Interviewer: The target is the RNase H type-1 domain of human ribonuclease H1: MGDFVVVYTDGCCSSNGRRRPRAGIGVYWGPGHPLNVGIRLPGRQTNQRAEIHAACKAIEQAKTQNINKLVLYTDSMFTINGITNWVQGWKKNGWKTSAGKEVINKEDFVALERLTQGMDIQWMHVPGHSGFIGNEEADRLAREGAK

The starting binder is: MTELEKARKFLERLKEDLKEAKNEKKFEEVLERLEKSLKALKYVFEKYEAEYEPLFKELREKGKLSPAEIAEVIAEVVENLIEIYEQENQ

The two are predicted to dock like this:
């Protein structure tokens, strides 16, 4: 992976029982990096949308920097498994569940899949809140973005 | 206790169980309890069965994910469904 660039992403959403959830996304490229960002999640405020769109933002930033080889760390197995396994089947069946209803996160995964085109991305899982500094920084940025 | 309160307590318990599990046997035990407890959450269970159960069956059969990874994806799906349920009932 000599020429791959590393990025950490994280999403968060305000906790249980709140009437108006607030979600944010964080992207961490390294200490003091000018592309480090924490922003509010647009649209419906859920934890899984935040995780997916944090990855979307990182890939968007990579493309603006002409980076096409990326190691992307996330603590979201839902995002990794979705983009690496489930999207393939959903594209073939019209994004439908076995009951014939639209997959809940269809729009989010469509956006992510489109952004991965032209990219060589190695998806890496990092356990959340486990002391991995890059993930902790992405989490901090996401929490700031959710405010 | 309302369905929302039951769902939030379920999610809290699941998150604690996943933090405490340290090996494949413990994750299998969490999965067993998860499946039994979902039957008490009618809305979440119906969505889980319709959308995700066939996908998780396929993942188990292919052997691509460890029991720990499968448990984490299930927990994330359940959290997603509970968050949607919560927002639809506020």
């Amino acid at each position: 992976m000599g020429d791959f660039v590393v990025v950490y992403t994280d999403g968060c959403c305000s906790s249980n029982g709140r009437r108006r959830p607030r979600a944010g996304i964080g992207v961490y490229w390294g200490p003091g990096h000018p592309l480090n960002v924490g922003i509010r999640l647009p649209g419906r405020q859920t934890n899984q949308r935040a995780e997916i769109h944090a990855a979307c933002k990182a890939i968007e930033q990579a493309k603006t920097q002409n980076i096409n080889k990326l190691v992307l760390y996330t603590d979201s197995m839902f995002t990794i498994n979705g983009i690496t396994n489930w999207v393939q089947g959903w594209k073939k069946n019209g994004w439908k569940t076995s009951a014939g209803k639209e997959v809940i996160n269809k729009e989010d995964f469509v956006a992510l899949e489109r952004l991965t085109q032209g990219m060589d991305i190695q998806w890496m899982h990092v356990p959340g809140h486990s002391g991995f500094i890059g993930n902790e920084e992405a989490d901090r940025l996401a929490r700031e973005g959710a405010k | 206790m309302t369905e929302l309160e039951k769902a939030r307590k379920f999610l809290e318990r699941l998150k604690e169980d996943l933090k405490e599990a340290k090996n494949e046997k413990k994750f299998e035990e969490v999965l067993e309890r998860l499946e039994k407890s979902l039957k008490a959450l009618k809305y979440v269970f119906e969505k889980y069965e319709a959308e995700y159960e066939p996908l998780f069956k396929e993942l188990r059969e292919k052997g691509k994910l460890s029991p720990a990874e499968i448990a984490e994806v299930i927990a994330e799906v359940v959290e997603n469904l509970i968050e949607i349920y919560e927002q639809e009932n506020q």

All structures and binding outcomes here are computed predictions, and none has been measured.

The first variant is p.Arg8Gln + p.Tyr52Glu + p.Val73Tyr + p.Glu86His. What happens?

Designer: Binder Tyr52 rests against target Phe78 and Trp86, and binder Val73 against target Met77 and Trp86; the other two lack stable contacts. Predicted affinity falls sharply, and no reliable pose emerges. Added charge and bulk may spoil that hydrophobic patch, though no single mutation can be blamed.

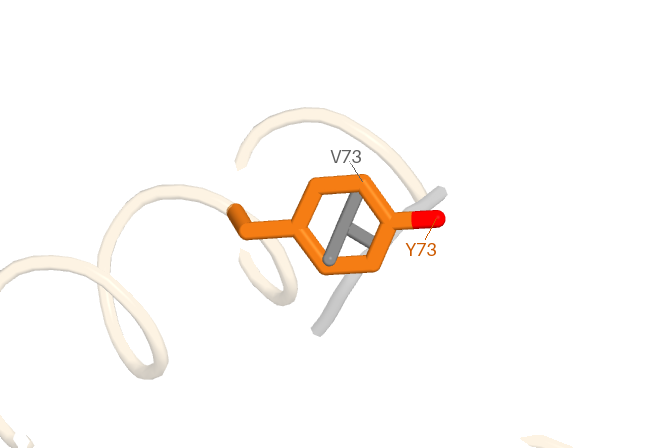
Binder p.Val73Tyr, overlaid on the new pose, with old side chains gray, new ones orange and target residues, when nearby, blue. In every panel, a dashed line is a polar contact in that particular model; only those that persist from model to model count as bonds in the text.

Interviewer: What about p.Lys47Asn?

Designer: Binder Lys47 has no lasting target contact, yet the variant is predicted to bind far worse. The asparagine grazes target Lys101, and contacts shift elsewhere without clearly explaining the drop.

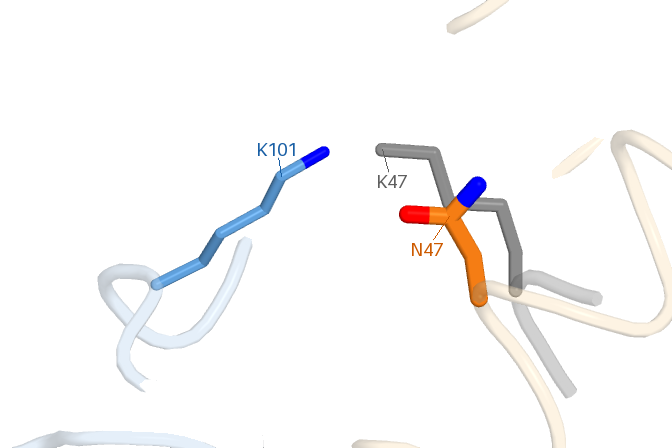
Binder p.Lys47Asn beside target Lys101.

Interviewer: And p.Glu76Phe?

Designer: Binder Glu76 lies against target Ser76, Met77 and Phe78, hydrogen bonding to the backbone of the latter two. The mutation is predicted to be very harmful, leaving no dependable pose. A carboxylate can accept bonds from backbone amides and a phenyl ring cannot, which probably removes an anchor.

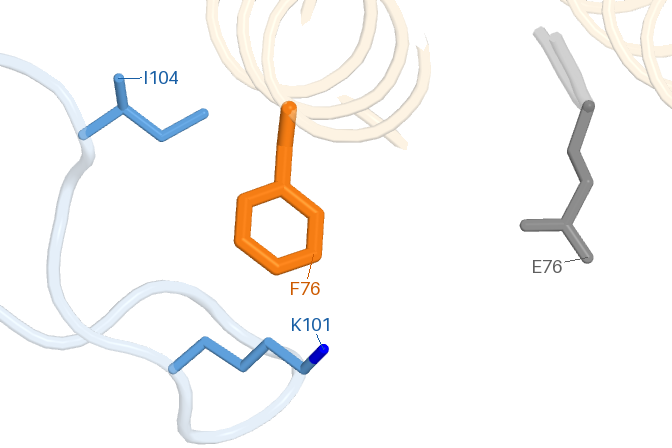
Binder p.Glu76Phe, overlaid on the new pose, with target Lys101 and Ile104.

Interviewer: How does p.Glu24Asn + p.Leu38Pro + p.Lys39Glu + p.Glu61Lys fare?

Designer: None of these positions steadily touches the target. Predicted affinity rises, making this the incumbent. The new residues also stay off the interface, but binder Lys62 replaces Lys64 in bonding to target Asn85, and binder Leu65 meets target Met77. The gain may come indirectly, through how the helices sit.

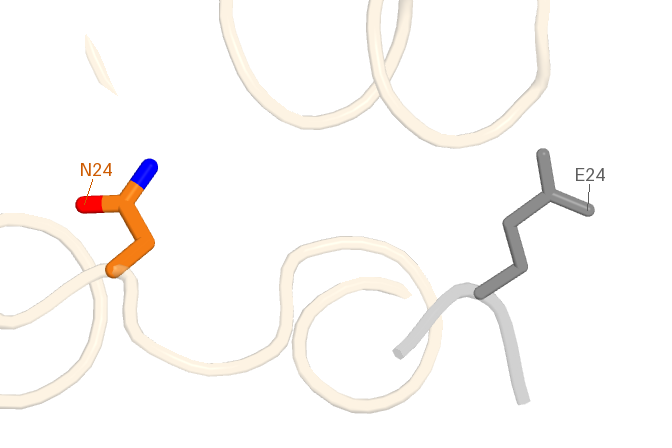
Binder p.Glu24Asn, overlaid on the new pose.

Interviewer: What does p.Glu51Asn + p.Tyr52Phe + p.Leu55Pro + p.Glu83Gln do?

Designer: In order, the old residues touch target Thr97, Val103 and Ile104; Phe78 and Trp86; Trp86 and Trp90; and Thr46 and Asn47. The modelled interface deteriorates greatly. Many contacts survive, but binder Pro55 misses target Trp90. Proline may also distort the third helix, although its effect is not isolated.

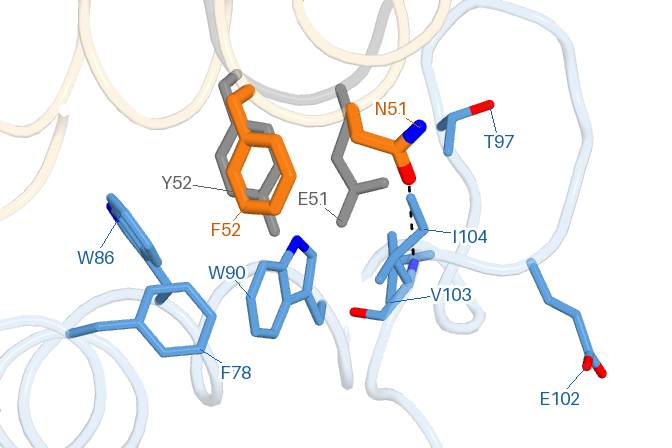
Binder p.Glu51Asn + p.Tyr52Phe with target Phe78, Trp86, Thr97 and Ile104.

Interviewer: And p.Lys47Asn on this incumbent?

Designer: Binder Lys47 still lacks a target partner. Here the mutation is predicted to be harmless, with no real gain, and is not kept. The asparagine makes no stable contact either.

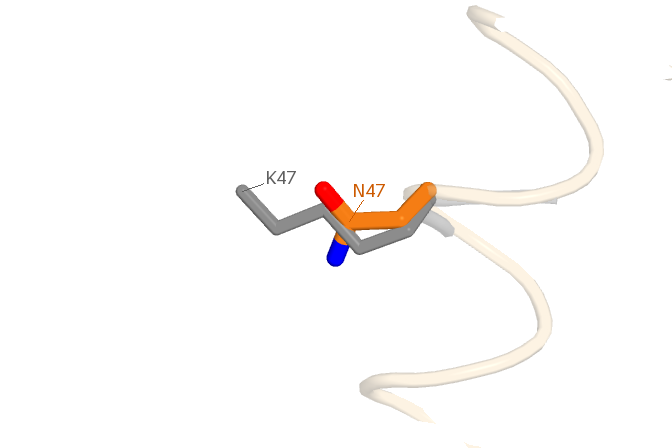
Binder p.Lys47Asn in close-up.

Interviewer: What about p.Val44Thr + p.Glu51Asn + p.Tyr52Phe + p.Leu55Pro?

Designer: Binder Val44 is off the interface, while the others cover the target's aromatic patch and the loop around its Ile104. Predicted affinity falls steeply. Binder Pro55 again reaches target Trp86 but not Trp90. Binder Glu83 is intact this time, so suspicion rests on the three recurring mutations.

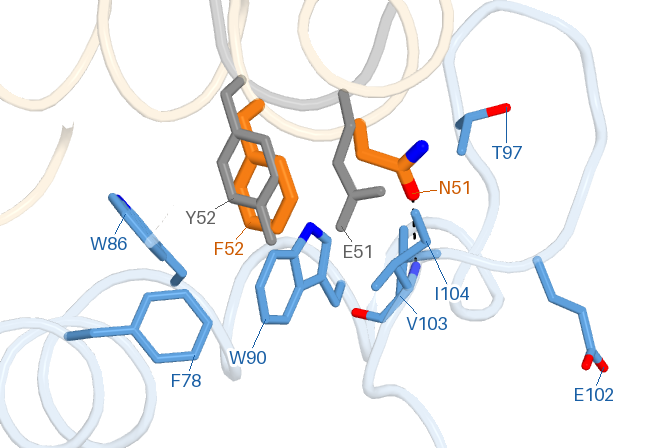
Binder p.Glu51Asn + p.Tyr52Phe with target Phe78, Trp86, Trp90 and Ile104.

Interviewer: And p.Glu83Asn alone?

Designer: Binder Glu83 touches target Thr46 and bonds to the target's Asn47 backbone. The variant is predicted to bind worse. Asparagine bonds to target Ser15 and Asn47 but loses the backbone bond, and several distant tryptophan contacts disappear. The shorter side chain may pull the binder out of position.

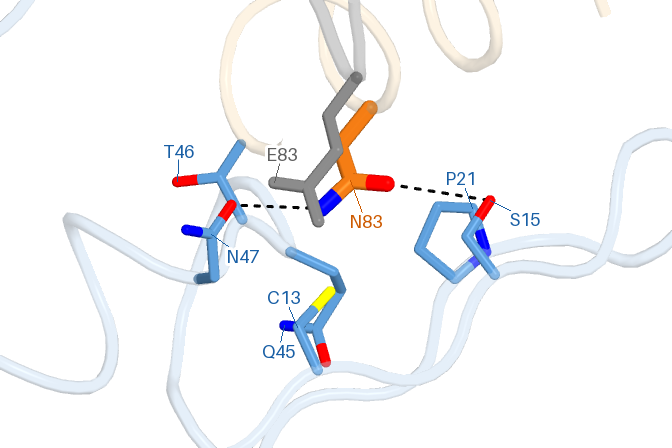
Binder p.Glu83Asn with target Ser15, Thr46 and Asn47.

Interviewer: What does p.Glu49Tyr do?

Designer: Binder Glu49 only brushes target Ser98. Predicted affinity is essentially unchanged, and the incumbent stays. The tyrosine finds no steady partner, so its ring presumably adds little.

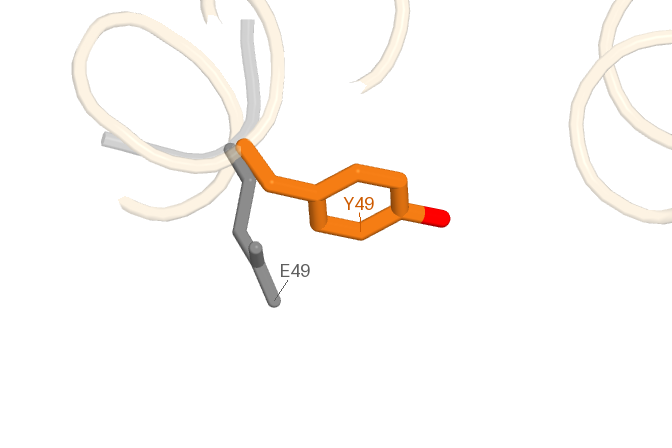
Binder p.Glu49Tyr in close-up.

Interviewer: And p.Glu51Val?

Designer: Binder Glu51 sits against target Thr97, Val103 and Ile104, bonding to that isoleucine's backbone. The mutation is predicted to be harmful. Valine still touches target Thr97 and Ile104, but the bond is gone, as are those between binder Ala50 and target Ser98. This loop seems to need polar bonding alongside packing.

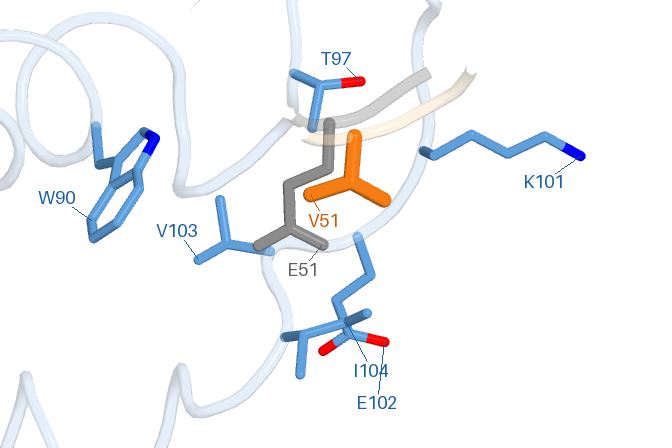
Binder p.Glu51Val with target Thr97, Val103 and Ile104.

Interviewer: How about p.Glu49Gln + p.Leu55Met + p.Asn80Ser + p.Glu83Ser?

Designer: The old residues respectively meet target Ser98, lightly; Trp86 and Trp90; Gln48 and Asn105; and Thr46 and Asn47. The modelled interface deteriorates badly. Methionine keeps both tryptophans, while the serines find new contacts but lose the original bonds to target Asn105 and the Asn47 backbone. They may be too short.

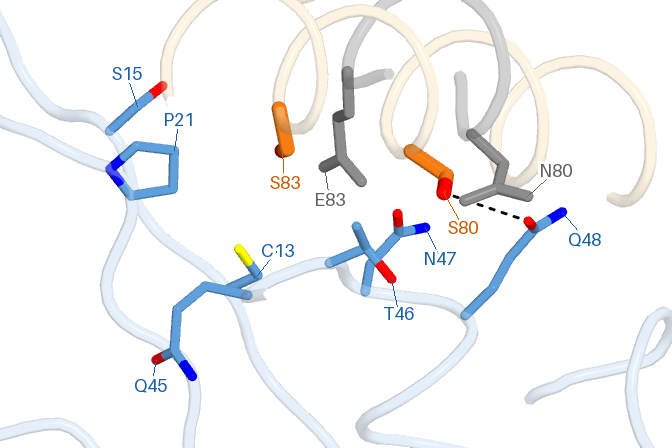
Binder p.Asn80Ser + p.Glu83Ser with target Pro21, Thr46, Asn47 and Gln48.

Interviewer: What about p.Leu18Lys + p.Lys22Pro + p.Asn23Asp + p.Ala40Ile?

Designer: All four lack stable target contacts. The modelled interface improves slightly, and this becomes the incumbent. The replacements make none either, but binder Glu79 gains a hydrogen bond to target Gln48, perhaps through a subtle adjustment of the fold.

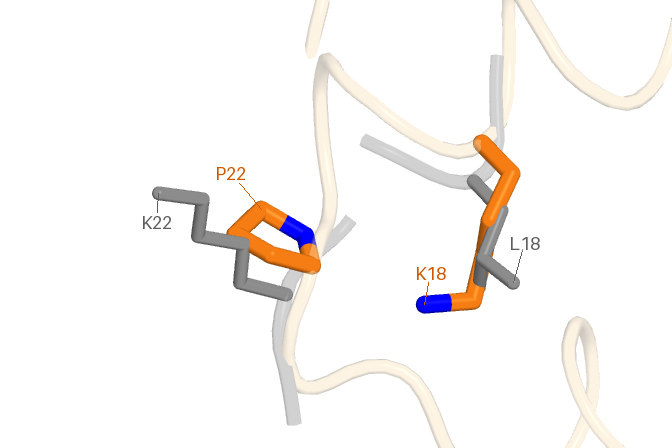
Binder p.Leu18Lys + p.Lys22Pro in close-up.

Interviewer: And p.Leu55Trp?

Designer: Binder Leu55 nestles against target Trp86 and Trp90. The variant is predicted to bind about equally well and is not kept. Tryptophan retains both partners and adds target Gly89, but binder Tyr52 loses target Phe78, so gains and losses may cancel.

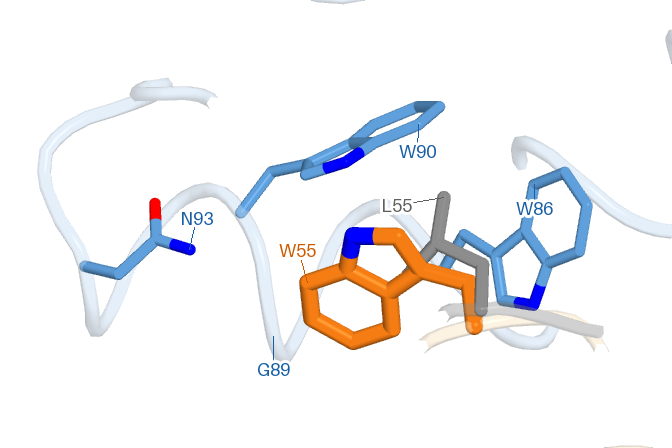
Binder p.Leu55Trp with target Trp86, Gly89 and Trp90.

Interviewer: What happens with p.Tyr52Met + p.Phe56Leu + p.Leu59Gln + p.Asn80Leu?

Designer: The two aromatics share target Trp86, with tyrosine also on target Phe78; the leucine touches target Asn81, and the asparagine bonds to target Asn105. Predicted affinity falls a long way. Binder Met52 loses the phenylalanine, and binder Leu80 reaches it but forfeits the hydrogen bond. Reduced aromatic packing and lost bonding could both contribute.

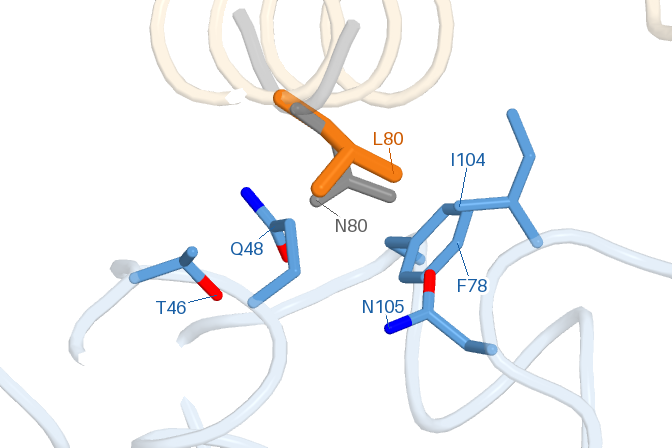
Binder p.Asn80Leu with target Gln48, Phe78 and Asn105.

Interviewer: And p.Ala50Ser + p.Asn80Tyr + p.Glu83Thr + p.Glu88Gln?

Designer: The first three hydrogen bond to partners including target Ser98, Asn105 and Asn47, respectively, and binder Glu88 forms a salt bridge with target Arg44. The combination is predicted to be severely harmful. No trustworthy pose remains, possibly because several polar links are disturbed together.

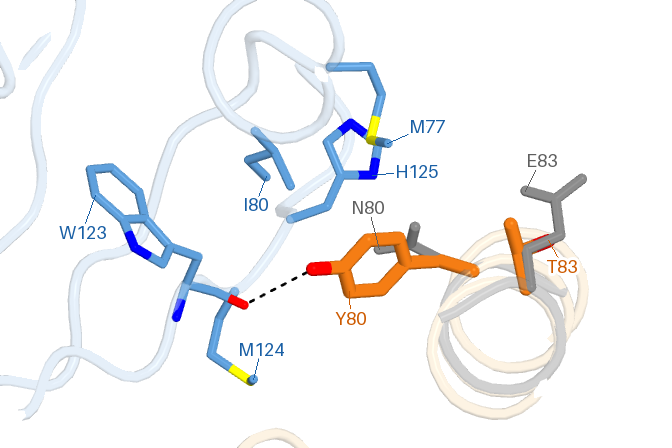
Binder p.Asn80Tyr + p.Glu83Thr, overlaid on the new pose, with target Met77, Trp123 and His125.

Interviewer: How does p.Glu51Val + p.Glu79Asn + p.Glu83Gln + p.Ile84Glu fare?

Designer: Binder Glu51 and Ile84 both touch target Ile104, while binder Glu79 and Glu83 both bond to target Asn47. This variant is predicted to bind much worse, with no settled placement. Putting charge beside the target's isoleucine may compound the valine's cost.

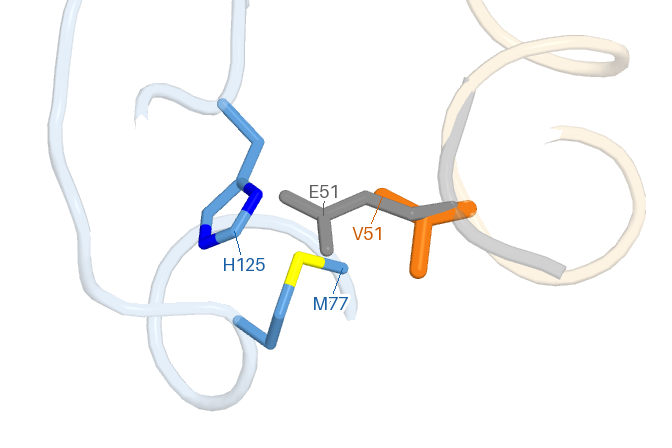
Binder p.Glu51Val, overlaid on the new pose, with target Met77 and His125.

Interviewer: What about p.Lys26Glu + p.Ala50Leu + p.Leu55Tyr + p.Glu86Asn?

Designer: Binder Lys26 and Glu86 skim the target, binder Ala50 bonds to target Ser98, and binder Leu55 meets the two tryptophans. The modelled interface deteriorates drastically, and the pose becomes uncertain. Since binder position 55 tolerates tryptophan, crowding at position 50 is plausible, though unproven.

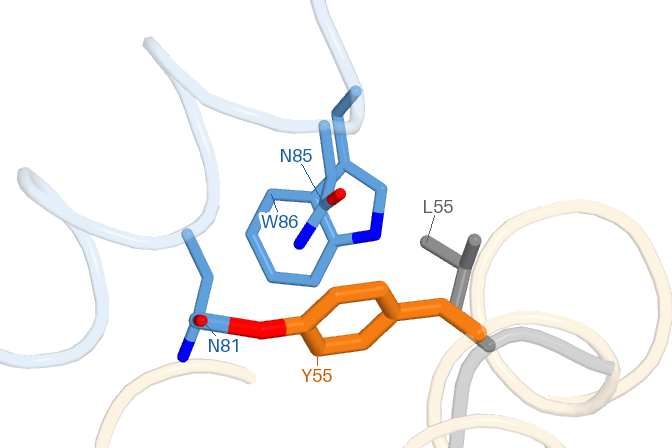
Binder p.Leu55Tyr, overlaid on the new pose, with target Asn81, Asn85 and Trp86.

Interviewer: And p.Lys47Asn on the present incumbent?

Designer: Binder Lys47 again has no consistent contact. The mutation is predicted to be slightly helpful and is carried forward. The asparagine just brushes target Ile104, which hardly explains the gain. Its differing outcomes suggest dependence on the surrounding sequence, or variability in the predictions.

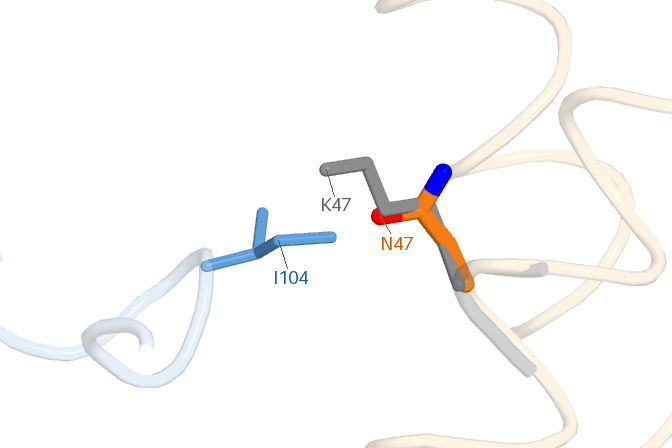
Binder p.Lys47Asn beside target Ile104.

Interviewer: What does p.Arg33His + p.Glu51Val + p.Phe56His + p.Glu83Leu do?

Designer: Binder Arg33 has no stable target partner, the glutamates bond to the target backbone at Ile104 and Asn47, and binder Phe56 leans on target Trp86. Predicted affinity falls heavily, without a reliable pose. Losing both backbone bonds while making the aromatic patch more polar is a likely cause.

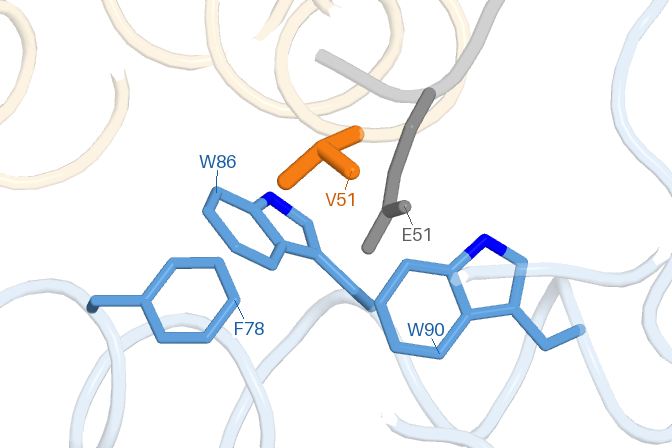
Binder p.Glu51Val, overlaid on the new pose, with target Phe78, Trp86 and Trp90.

Interviewer: Which design is best overall?

Designer: The incumbent carrying p.Leu18Lys + p.Lys22Pro + p.Asn23Asp + p.Glu24Asn + p.Leu38Pro + p.Lys39Glu + p.Ala40Ile + p.Lys47Asn + p.Glu61Lys. It is predicted to bind far better than the starting binder, with a confidently modelled interface. Its sequence is: MTELEKARKFLERLKEDKKEAPDNKKFEEVLERLEKSPEILKYVFENYEAEYEPLFKELRKKGKLSPAEIAEVIAEVVENLIEIYEQENQ

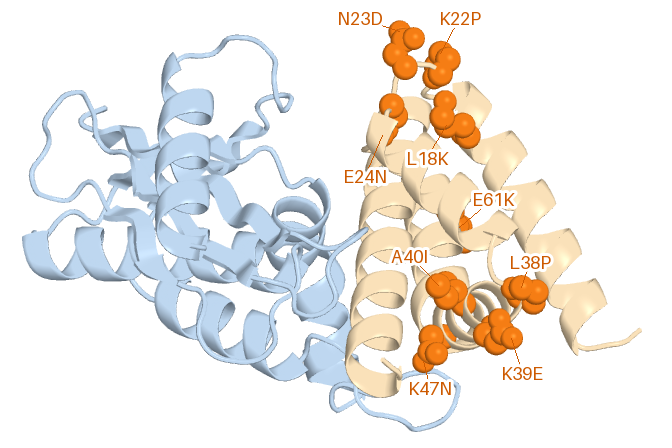
The final complex, with the target pale blue, the binder pale orange and mutated side chains as orange spheres.

Interviewer: What does this target want from a binder?

Designer: The predictions favor a hydrophobic center with polar anchors. Binder Tyr52, Leu55, Phe56, Val73 and Val77 cover target Met77, Phe78, Trp86 and Trp90, while binder Ile84 meets target Ile104. These positions appear to suit aromatic or aliphatic side chains, though extra bulk at 55 brings no gain.

Single mutations support keeping glutamates at binder positions 51, 76 and 83, where they reach the target's backbone. Evidence for the binder's small Ala50, hydrogen-bonding Asn80 and acidic Glu88 is weaker, because they change only in combinations.

The predictions disfavor shortening the anchors or making them nonpolar, and probably also charge or proline in the center. Every predicted gain comes from preserving these residues and changing positions with little or no target contact.